# Shaping a nanobody against RNase VapC

The target is the bacterial ribonuclease VapC: MKVFFDASALVPLVYTRDQWHFTVRRHLALLGQGRPFTMVTSNWTLYEALTIVKRAGHHRVVELHRYAAKAMDIVAVNPAAESEALRRFVGWSDKTASVVDHANLLAALASGCDAILTFDADFLPIAQGTGIRVLGAR

The starting binder is a nanobody: QVQLVESGGGLVQAGGSLRLSCAASGSILSASITGWYRQAPGKQRELVAAIINEDIKLYADSVKGRFTLSRDNAKNTVYLQMNSLKPEDTAVYYCNVEDGEEYWGQGTQVTVSS

In silico complex, binder last:
């Protein structure tokens, strides 16, 4: 099973004061039980998450960077996904998802991810109808 | 606040069946994780079965094919059907819900005699 992690799921991996720190660890523990799974993220998401955790201390940047390099497949947001994410972000006035959320959905679909782990409920409306599972947010 | 009450435990002979129930006082529809853990004497609490966002059902290898996790949203209740019970299934079984905060029931004893 391939699971895509957005920034809301990456940041709490190294930031113990994040409200989702224990929650994301419980999701990892369950996803690792009795079946292999692959952790996936995008380059855009990693850059966003690294920037966020720097506000909590530079050592968090080093920890997250090392974690991603060891434990995750990092996929590039390709030019087609970038163009489509921008088109959706600009054109879909009734959605609150960020441009990175759109790019993450497209990258997750293109890389064959079965699910997205996110604690950002804004992701739910853009994932509807795509067939990808959304874990975490409800 | 969510309160969880387990029921359906008891004494059963090996090869028998039990159905555990976990009644929630608040809505479990908002929970990102619902499931069952167990703890045998002198052992750490271990996962038995869990559902992530109603989409992914996970079972410990030791119970796959014998136990079935289900939920009834109208009754706000989670069930664990336990078939082909073995003495090593003897434990206190705990209901668990994750909804940004972690909630546990008090536990129900399951004892499987040989």
């Amino acid at each position: 099973m391939k699971v895509f992690f957005d920034a809301s799921a990456l940041v709490p991996l190294v930031y113990t004061r994040d409200q989702w720190h224990f929650t994301v660890r419980r999701h990892l523990a369950l996803l690792g039980q009795g079946r292999p799974f692959t952790m996936v993220t995008s380059n855009w998401t990693l850059y966003e998450a690294l920037t966020i955790v720097k506000r909590a201390g530079h050592h968090r940047v080093v920890e997250l960077h090392r974690y991603a390099a060891k434990a995750m497949d990092i996929v590039a947001v390709n030019p087609a996904a970038e163009s489509e994410a921008l088109r959706r972000f600009v054109g879909w006035s009734d959605k609150t998802a960020s441009v990175v959320d759109h790019a993450n959905l497209l990258a997750a679909l293109a890389s064959g991810c079965d699910a997205i782990l996110t604690f950002d409920a804004d992701f739910l409306p853009i994932a509807q109808g795509t067939g990808i599972r959304v874990l975490g947010a409800r | 606040q969510v309160q969880l009450v387990e029921s359906g435990g008891g004494l059963v002979q090996a090869g028998g069946s039990l159905r555990l129930s976990c009644a929630a006082s608040g809505s479990i529809l908002s929970a990102s994780i619902t499931g069952w853990y167990r703890q045998a004497p002198g052992k750490q609490r271990e996962l038995v079965a869990a559902i992530i966002n109603e989409d992914i059902k996970l079972y410990a290898d030791s119970v796959k094919g014998r136990f079935t996790l289900s939920r009834d949203n109208a009754k706000n209740t989670v069930y664990l059907q336990m078939n082909s019970l073995k003495p090593e299934d003897t434990a206190v079984y705990y209901c668990n819900v994750e909804d940004g905060e972690e909630y546990w029931g008090q536990g129900t004893q399951v004892t499987v005699s040989s």

The site combines a target helix carrying Thr23, Arg26, His27 and Leu30 with the stretch from Arg133 to Arg138. Numbering runs sequentially along each chain, without an antibody scheme. All structures and outcomes here are computed, and real binding may differ. Each variant mutates the incumbent, the best binder so far.

## CDR1, CDR2 and their neighbours

Binder Ile33 packs against target Arg26, His27 and Leu30, while binder Asn96 hydrogen-bonds to that arginine. Is I33K/N96D worse at binding than the incumbent?

Prediction: Yes, worse, with no reliable pose. Lysine beside the target's arginine may be unwelcome, though either mutation could be responsible.

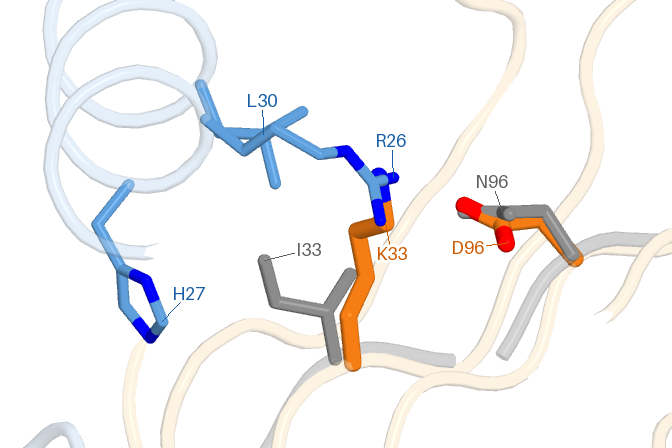
I33K/N96D overlaid on the incumbent's pose near target Arg26, His27 and Leu30, with old side chains gray, new ones orange and target residues blue. The close-ups each come from a single predicted structure, whose polar contacts are dashed; the description keeps to bonds found in a majority of the models.

Binder Ile33 and Leu58, in CDR1 and CDR2, both touch target Leu30. Does I33S/L58M outperform the incumbent?

Prediction: No, it underperforms, and its placement is uncertain. Serine probably covers the helix poorly, but methionine's share is unknown.

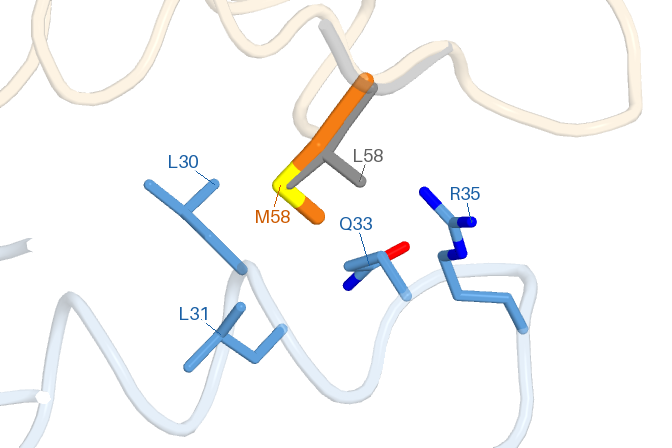
L58M overlaid on the incumbent's pose near target Leu30, Leu31, Gln33 and Arg35.

Binder Asn53 hydrogen-bonds to the target backbone at Val134, Gly136 and Ala137, and binder Asp55 rests against target Arg133. Is N53M/D55I harmful or helpful to the complex?

Prediction: Harmful, with no convincing arrangement emerging. Methionine cannot reproduce the amide's hydrogen bonds, and isoleucine removes a charge suited to arginine; either may matter.

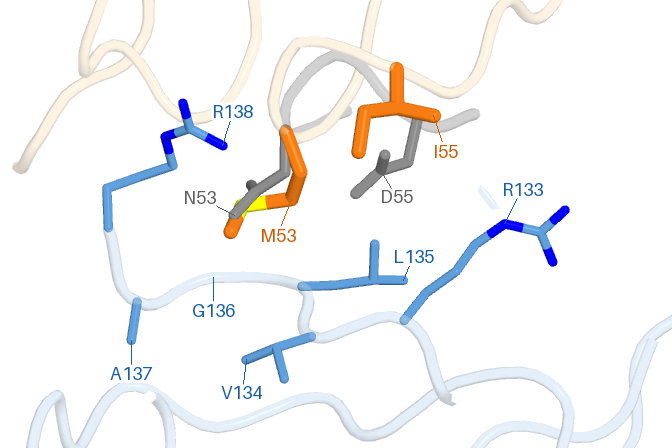
N53M/D55I overlaid on the incumbent's pose beside target Arg133 through Arg138.

Binder Ser32 touches target Gly136, and binder Ile56 lies against target Met1 and Leu135. Is S32M/I56H a gain or a loss for binding?

Prediction: Seemingly a loss, without a dependable pose. Methionine may crowd its spot, or polar histidine may suit its greasy neighbours poorly.

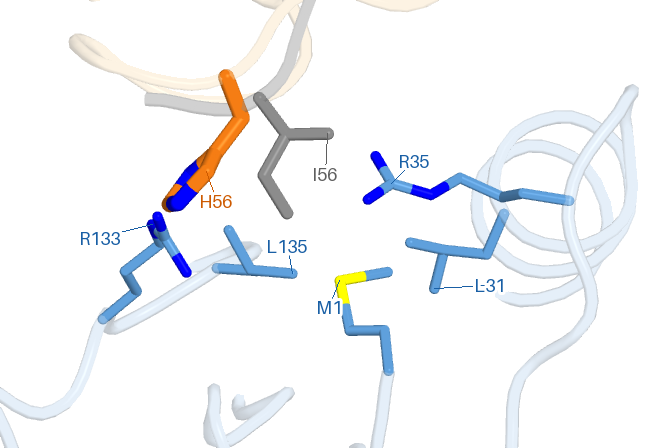
I56H overlaid on the incumbent's pose near target Met1, Leu31 and Leu135.

## Charged contacts and CDR3

Binder Glu54 forms a salt bridge with target Arg138. With E54A, would the complex be more or less stable?

Prediction: About equally stable, so the incumbent stays. Alanine only grazes Arg138, and binder Glu102 stops packing against target Arg26. The salt bridge appears dispensable, perhaps because water competes for it.

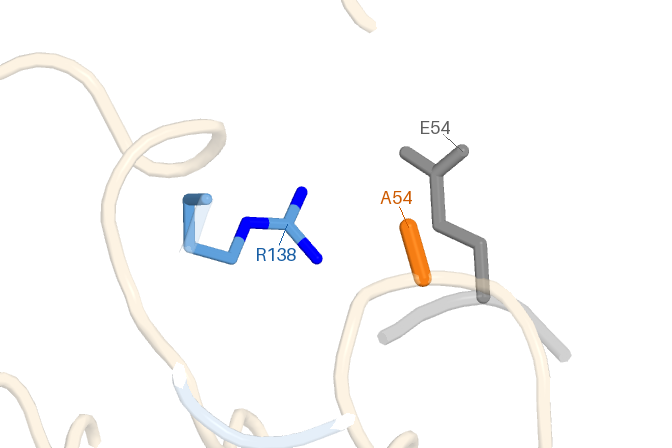
E54A beside target Arg138.

Binder Gly100, in CDR3, just brushes target Trp20 and Thr23. Would switching to G100I improve binding?

Prediction: No, a setback, leaving the docking uncertain. The loop may need glycine's flexibility or small size.

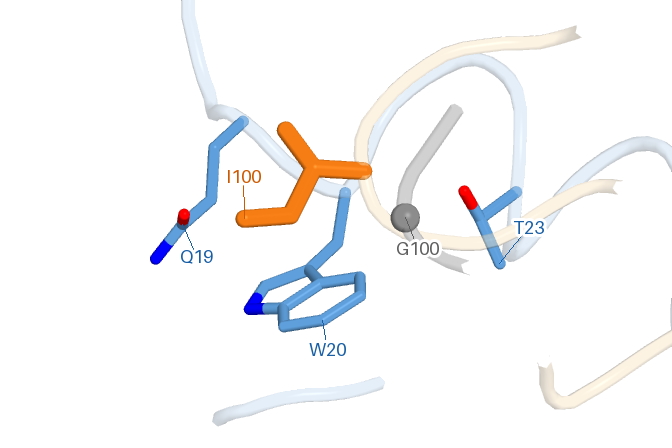
G100I near target Gln19, Trp20 and Thr23.

Binder Glu98 hydrogen-bonds to target Thr23 and forms a salt bridge with target Arg26. Is E98K worse at binding than the incumbent?

Prediction: Yes, worse, with no trustworthy pose. Reversing the charge probably turns attraction to Arg26 into repulsion.

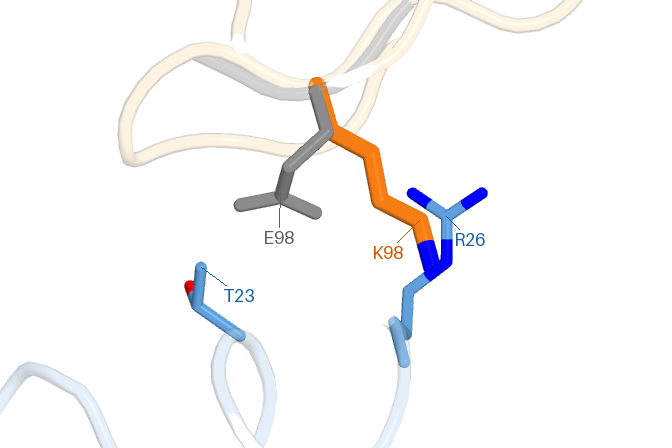
E98K overlaid on the incumbent's pose near target Thr23 and Arg26.

## The hydrophobic patch and its borders

Binder Ile33 lies on the target helix, and binder Glu54 pairs with target Arg138. Does I33T/E54Q outperform the incumbent?

Prediction: No, it underperforms and finds no clear placement. Since alanine is tolerated at 54, suspicion falls on threonine, which keeps isoleucine's branching but offers less nonpolar surface.

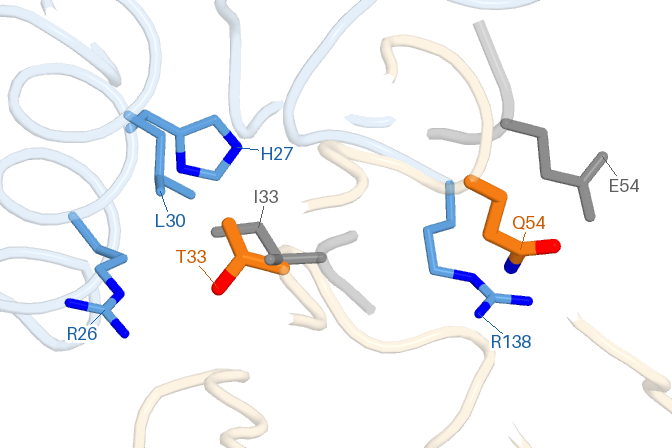
I33T/E54Q near target Arg26, His27, Leu30 and Arg138.

Binder Asn53 bonds to the target backbone, next to Glu54 and its salt bridge. Is N53V/E54D harmful or helpful?

Prediction: Harmful, with the pose unresolved. Valine, like methionine, lacks asparagine's hydrogen-bonding amide, a plausible cause, although the shorter acid may contribute.

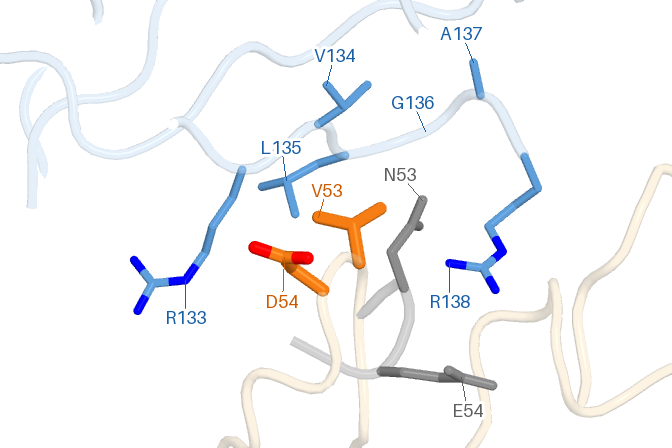
N53V/E54D overlaid on the incumbent's pose beside target Arg133 through Arg138.

Binder Ile52 nestles among target Leu30, Leu31 and Leu135, while binder Glu54 reaches target Arg138. Is I52M/E54D a gain or a loss for binding?

Prediction: Seemingly a loss, again without a credible pose. Flexible methionine may fit the leucines less well, but E54D appears in this setback and the last, so blame remains open.

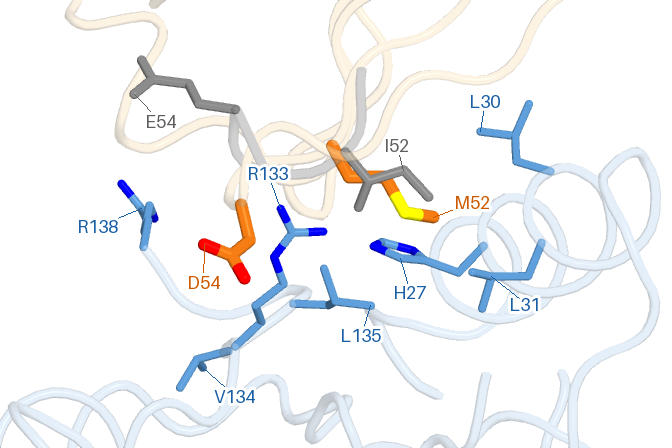
I52M/E54D near target Leu30, Leu31, Leu135 and Arg138.

Binder Ile52 and Ile56 flank target Leu135, with Ile56 also touching target Met1. With I52L/I56L, would the complex be more or less stable?

Prediction: Far more stable, making this the new incumbent. Both leucines keep their predecessors' partners, and Leu52 also reaches target His27. Binder Ser32 gains a hydrogen bond to the backbone of target Gly136, and binder Gly100's backbone gains one to target Thr23. Binder Leu29 and Glu54 release target Arg138, and binder Asn53 loses its Gly136 bond.

Moving the side-chain branch outward may seat the binder better while preserving hydrophobicity, though neither leucine can be credited alone.

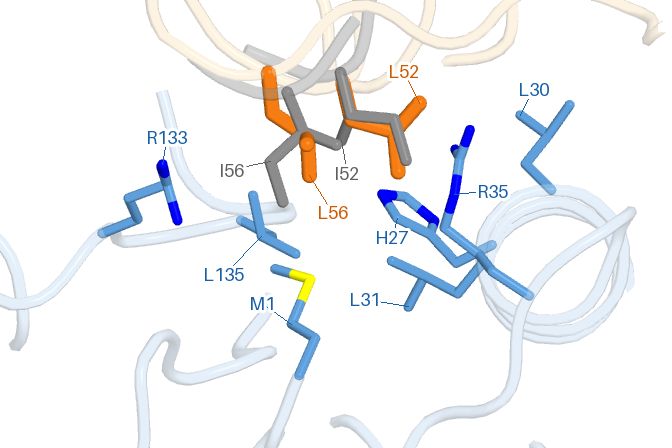
I52L/I56L among target Met1, His27, Leu30, Leu31 and Leu135.

Binder Leu58 packs against target Leu30, whereas binder Tyr59 has no lasting target contact. Would switching to L58V/Y59F improve binding?

Prediction: Yes, an improvement, and both mutations carry forward. Val58 settles against target Gln33, which Phe59 skims. Binder Ser30 meets target Arg138, and binder Ser32 hydrogen-bonds to target His27. Binder Lys64 also loses a like-charge approach to target Arg35 that arose with the leucine pair. That relief may help, but the mutations' roles cannot be separated.

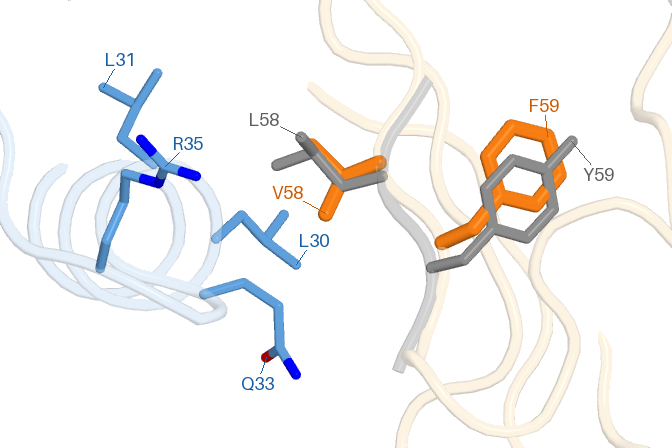
L58V/Y59F near target Leu30, Leu31, Gln33 and Arg35.

## Along the target helix

Binder Ser30 now touches target Arg138, and binder Ile33 still covers target Arg26, His27 and Leu30. Is S30D/I33N worse at binding than the incumbent?

Prediction: Yes, far worse. Asp30 hardly reaches the arginine, Asn33 retains only Leu30, and binder Ser32 loses its His27 bond. Every polar replacement at 33 accompanies a setback, suggesting a need for nonpolar bulk, although none is tested alone.

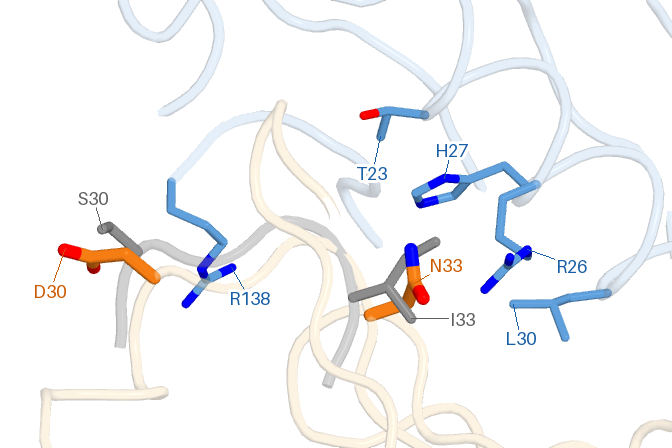
S30D/I33N near target Arg26, His27, Leu30 and Arg138.

Binder Val58 leans on target Gln33. Does V58A outperform the incumbent?

Prediction: No, it underperforms badly and has no reliable pose. Alanine is probably too small to fill the space that valine or leucine occupies.

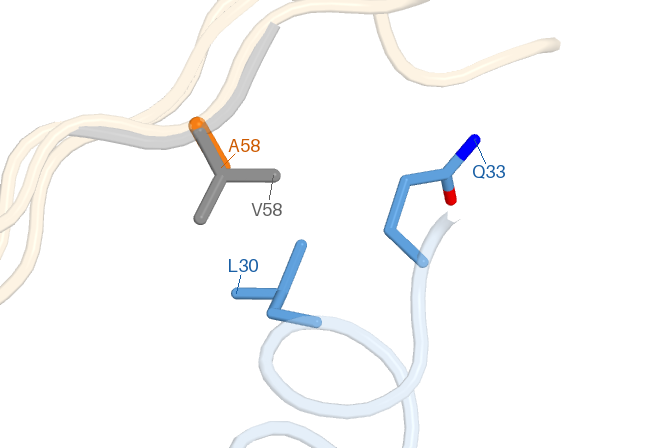
V58A overlaid on the incumbent's pose near target Leu30 and Gln33.

Binder Ser32 hydrogen-bonds to target His27 and touches target Gly136. Is S32Y harmful or helpful?

Prediction: Harmful. Tyrosine reaches target Trp20, Phe119, Gly136 and Ala137, but the His27 bond goes, as does binder Tyr37's bond to target Arg26. Binder Asn53 also shifts its backbone partners. The ring may add contact at the cost of nudging the binder out of position.

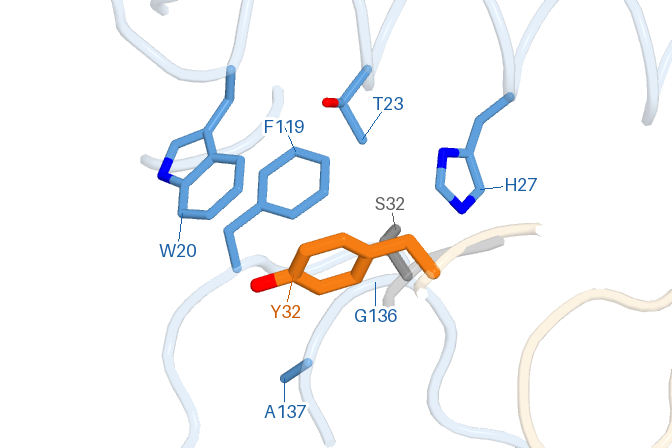
S32Y among target Trp20, His27, Phe119, Gly136 and Ala137.

Binder Gly100 hydrogen-bonds through its backbone to target Thr23. Is G100V a gain or a loss for binding?

Prediction: Seemingly a loss. Valine packs against target Trp20, and binder Asp99 takes over the Thr23 bond but leaves target Arg138. Binder Ser32 loses its His27 bond, and binder Arg71 comes unfavorably close to Arg138. As with isoleucine, a branched side chain may distort this loop.

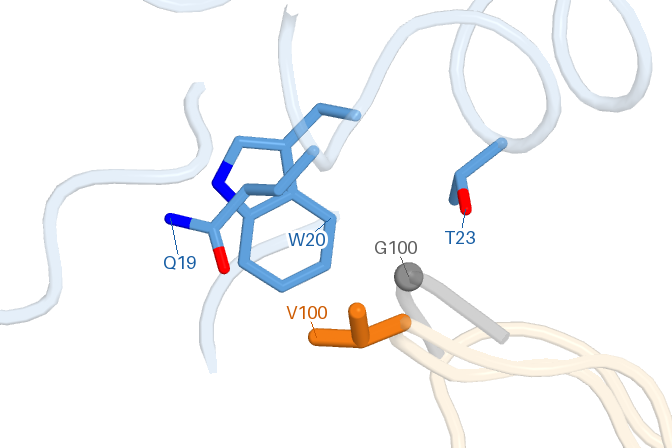
G100V near target Gln19, Trp20 and Thr23.

Binder Ser32 still links target His27 and Gly136. With S32P, would the complex be more or less stable?

Prediction: More stable, and the mutation is kept. Proline gives up the His27 bond but packs against target Thr23 and Gly136. Binder Leu56 gains target Arg133, while binder Ser30, Leu52 and Asn53 lose their contacts with target Arg138, His27 and Val134, respectively. A compact ring may fit where methionine and tyrosine are too long, and may stiffen CDR1.

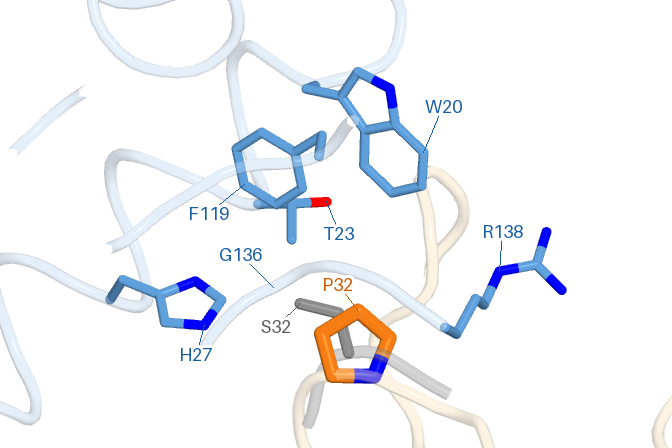
S32P near target Thr23, His27 and Gly136.

## What VapC asks of a binder

The best design carries S32P/I52L/I56L/L58V/Y59F. It is predicted to bind far better than the start, with a confidently modelled interface.

Its sequence is: QVQLVESGGGLVQAGGSLRLSCAASGSILSAPITGWYRQAPGKQRELVAAILNEDLKVFADSVKGRFTLSRDNAKNTVYLQMNSLKPEDTAVYYCNVEDGEEYWGQGTQVTVSS

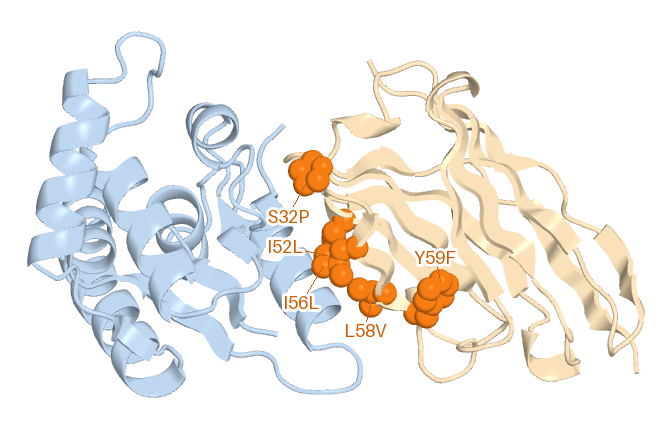
The whole final complex, with the target pale blue, the binder pale orange and the changed side chains as orange spheres.

The predictions favor aliphatic cover for target Leu30, Leu31 and Leu135, supplied by binder Ile33, Leu52, Leu56 and Val58, with framework Leu47 alongside. Compact proline suits binder position 32, and glycine suits 100.

Around that core, they favor keeping binder Asn53 for the target backbone at Gly136 and Ala137, and binder Glu98 near target Thr23 and Arg26. Binder Tyr37, Asn96 and Glu102 give Arg26 polar partners, and binder Asp99 pairs with target Arg138. The salt bridge from binder Glu54 appears optional.

Single mutations argue against lysine at binder position 98, alanine at 58, tyrosine at 32 and branched residues at 100. Paired mutations argue, less firmly, against polar residues at 33 and nonpolar ones at 53.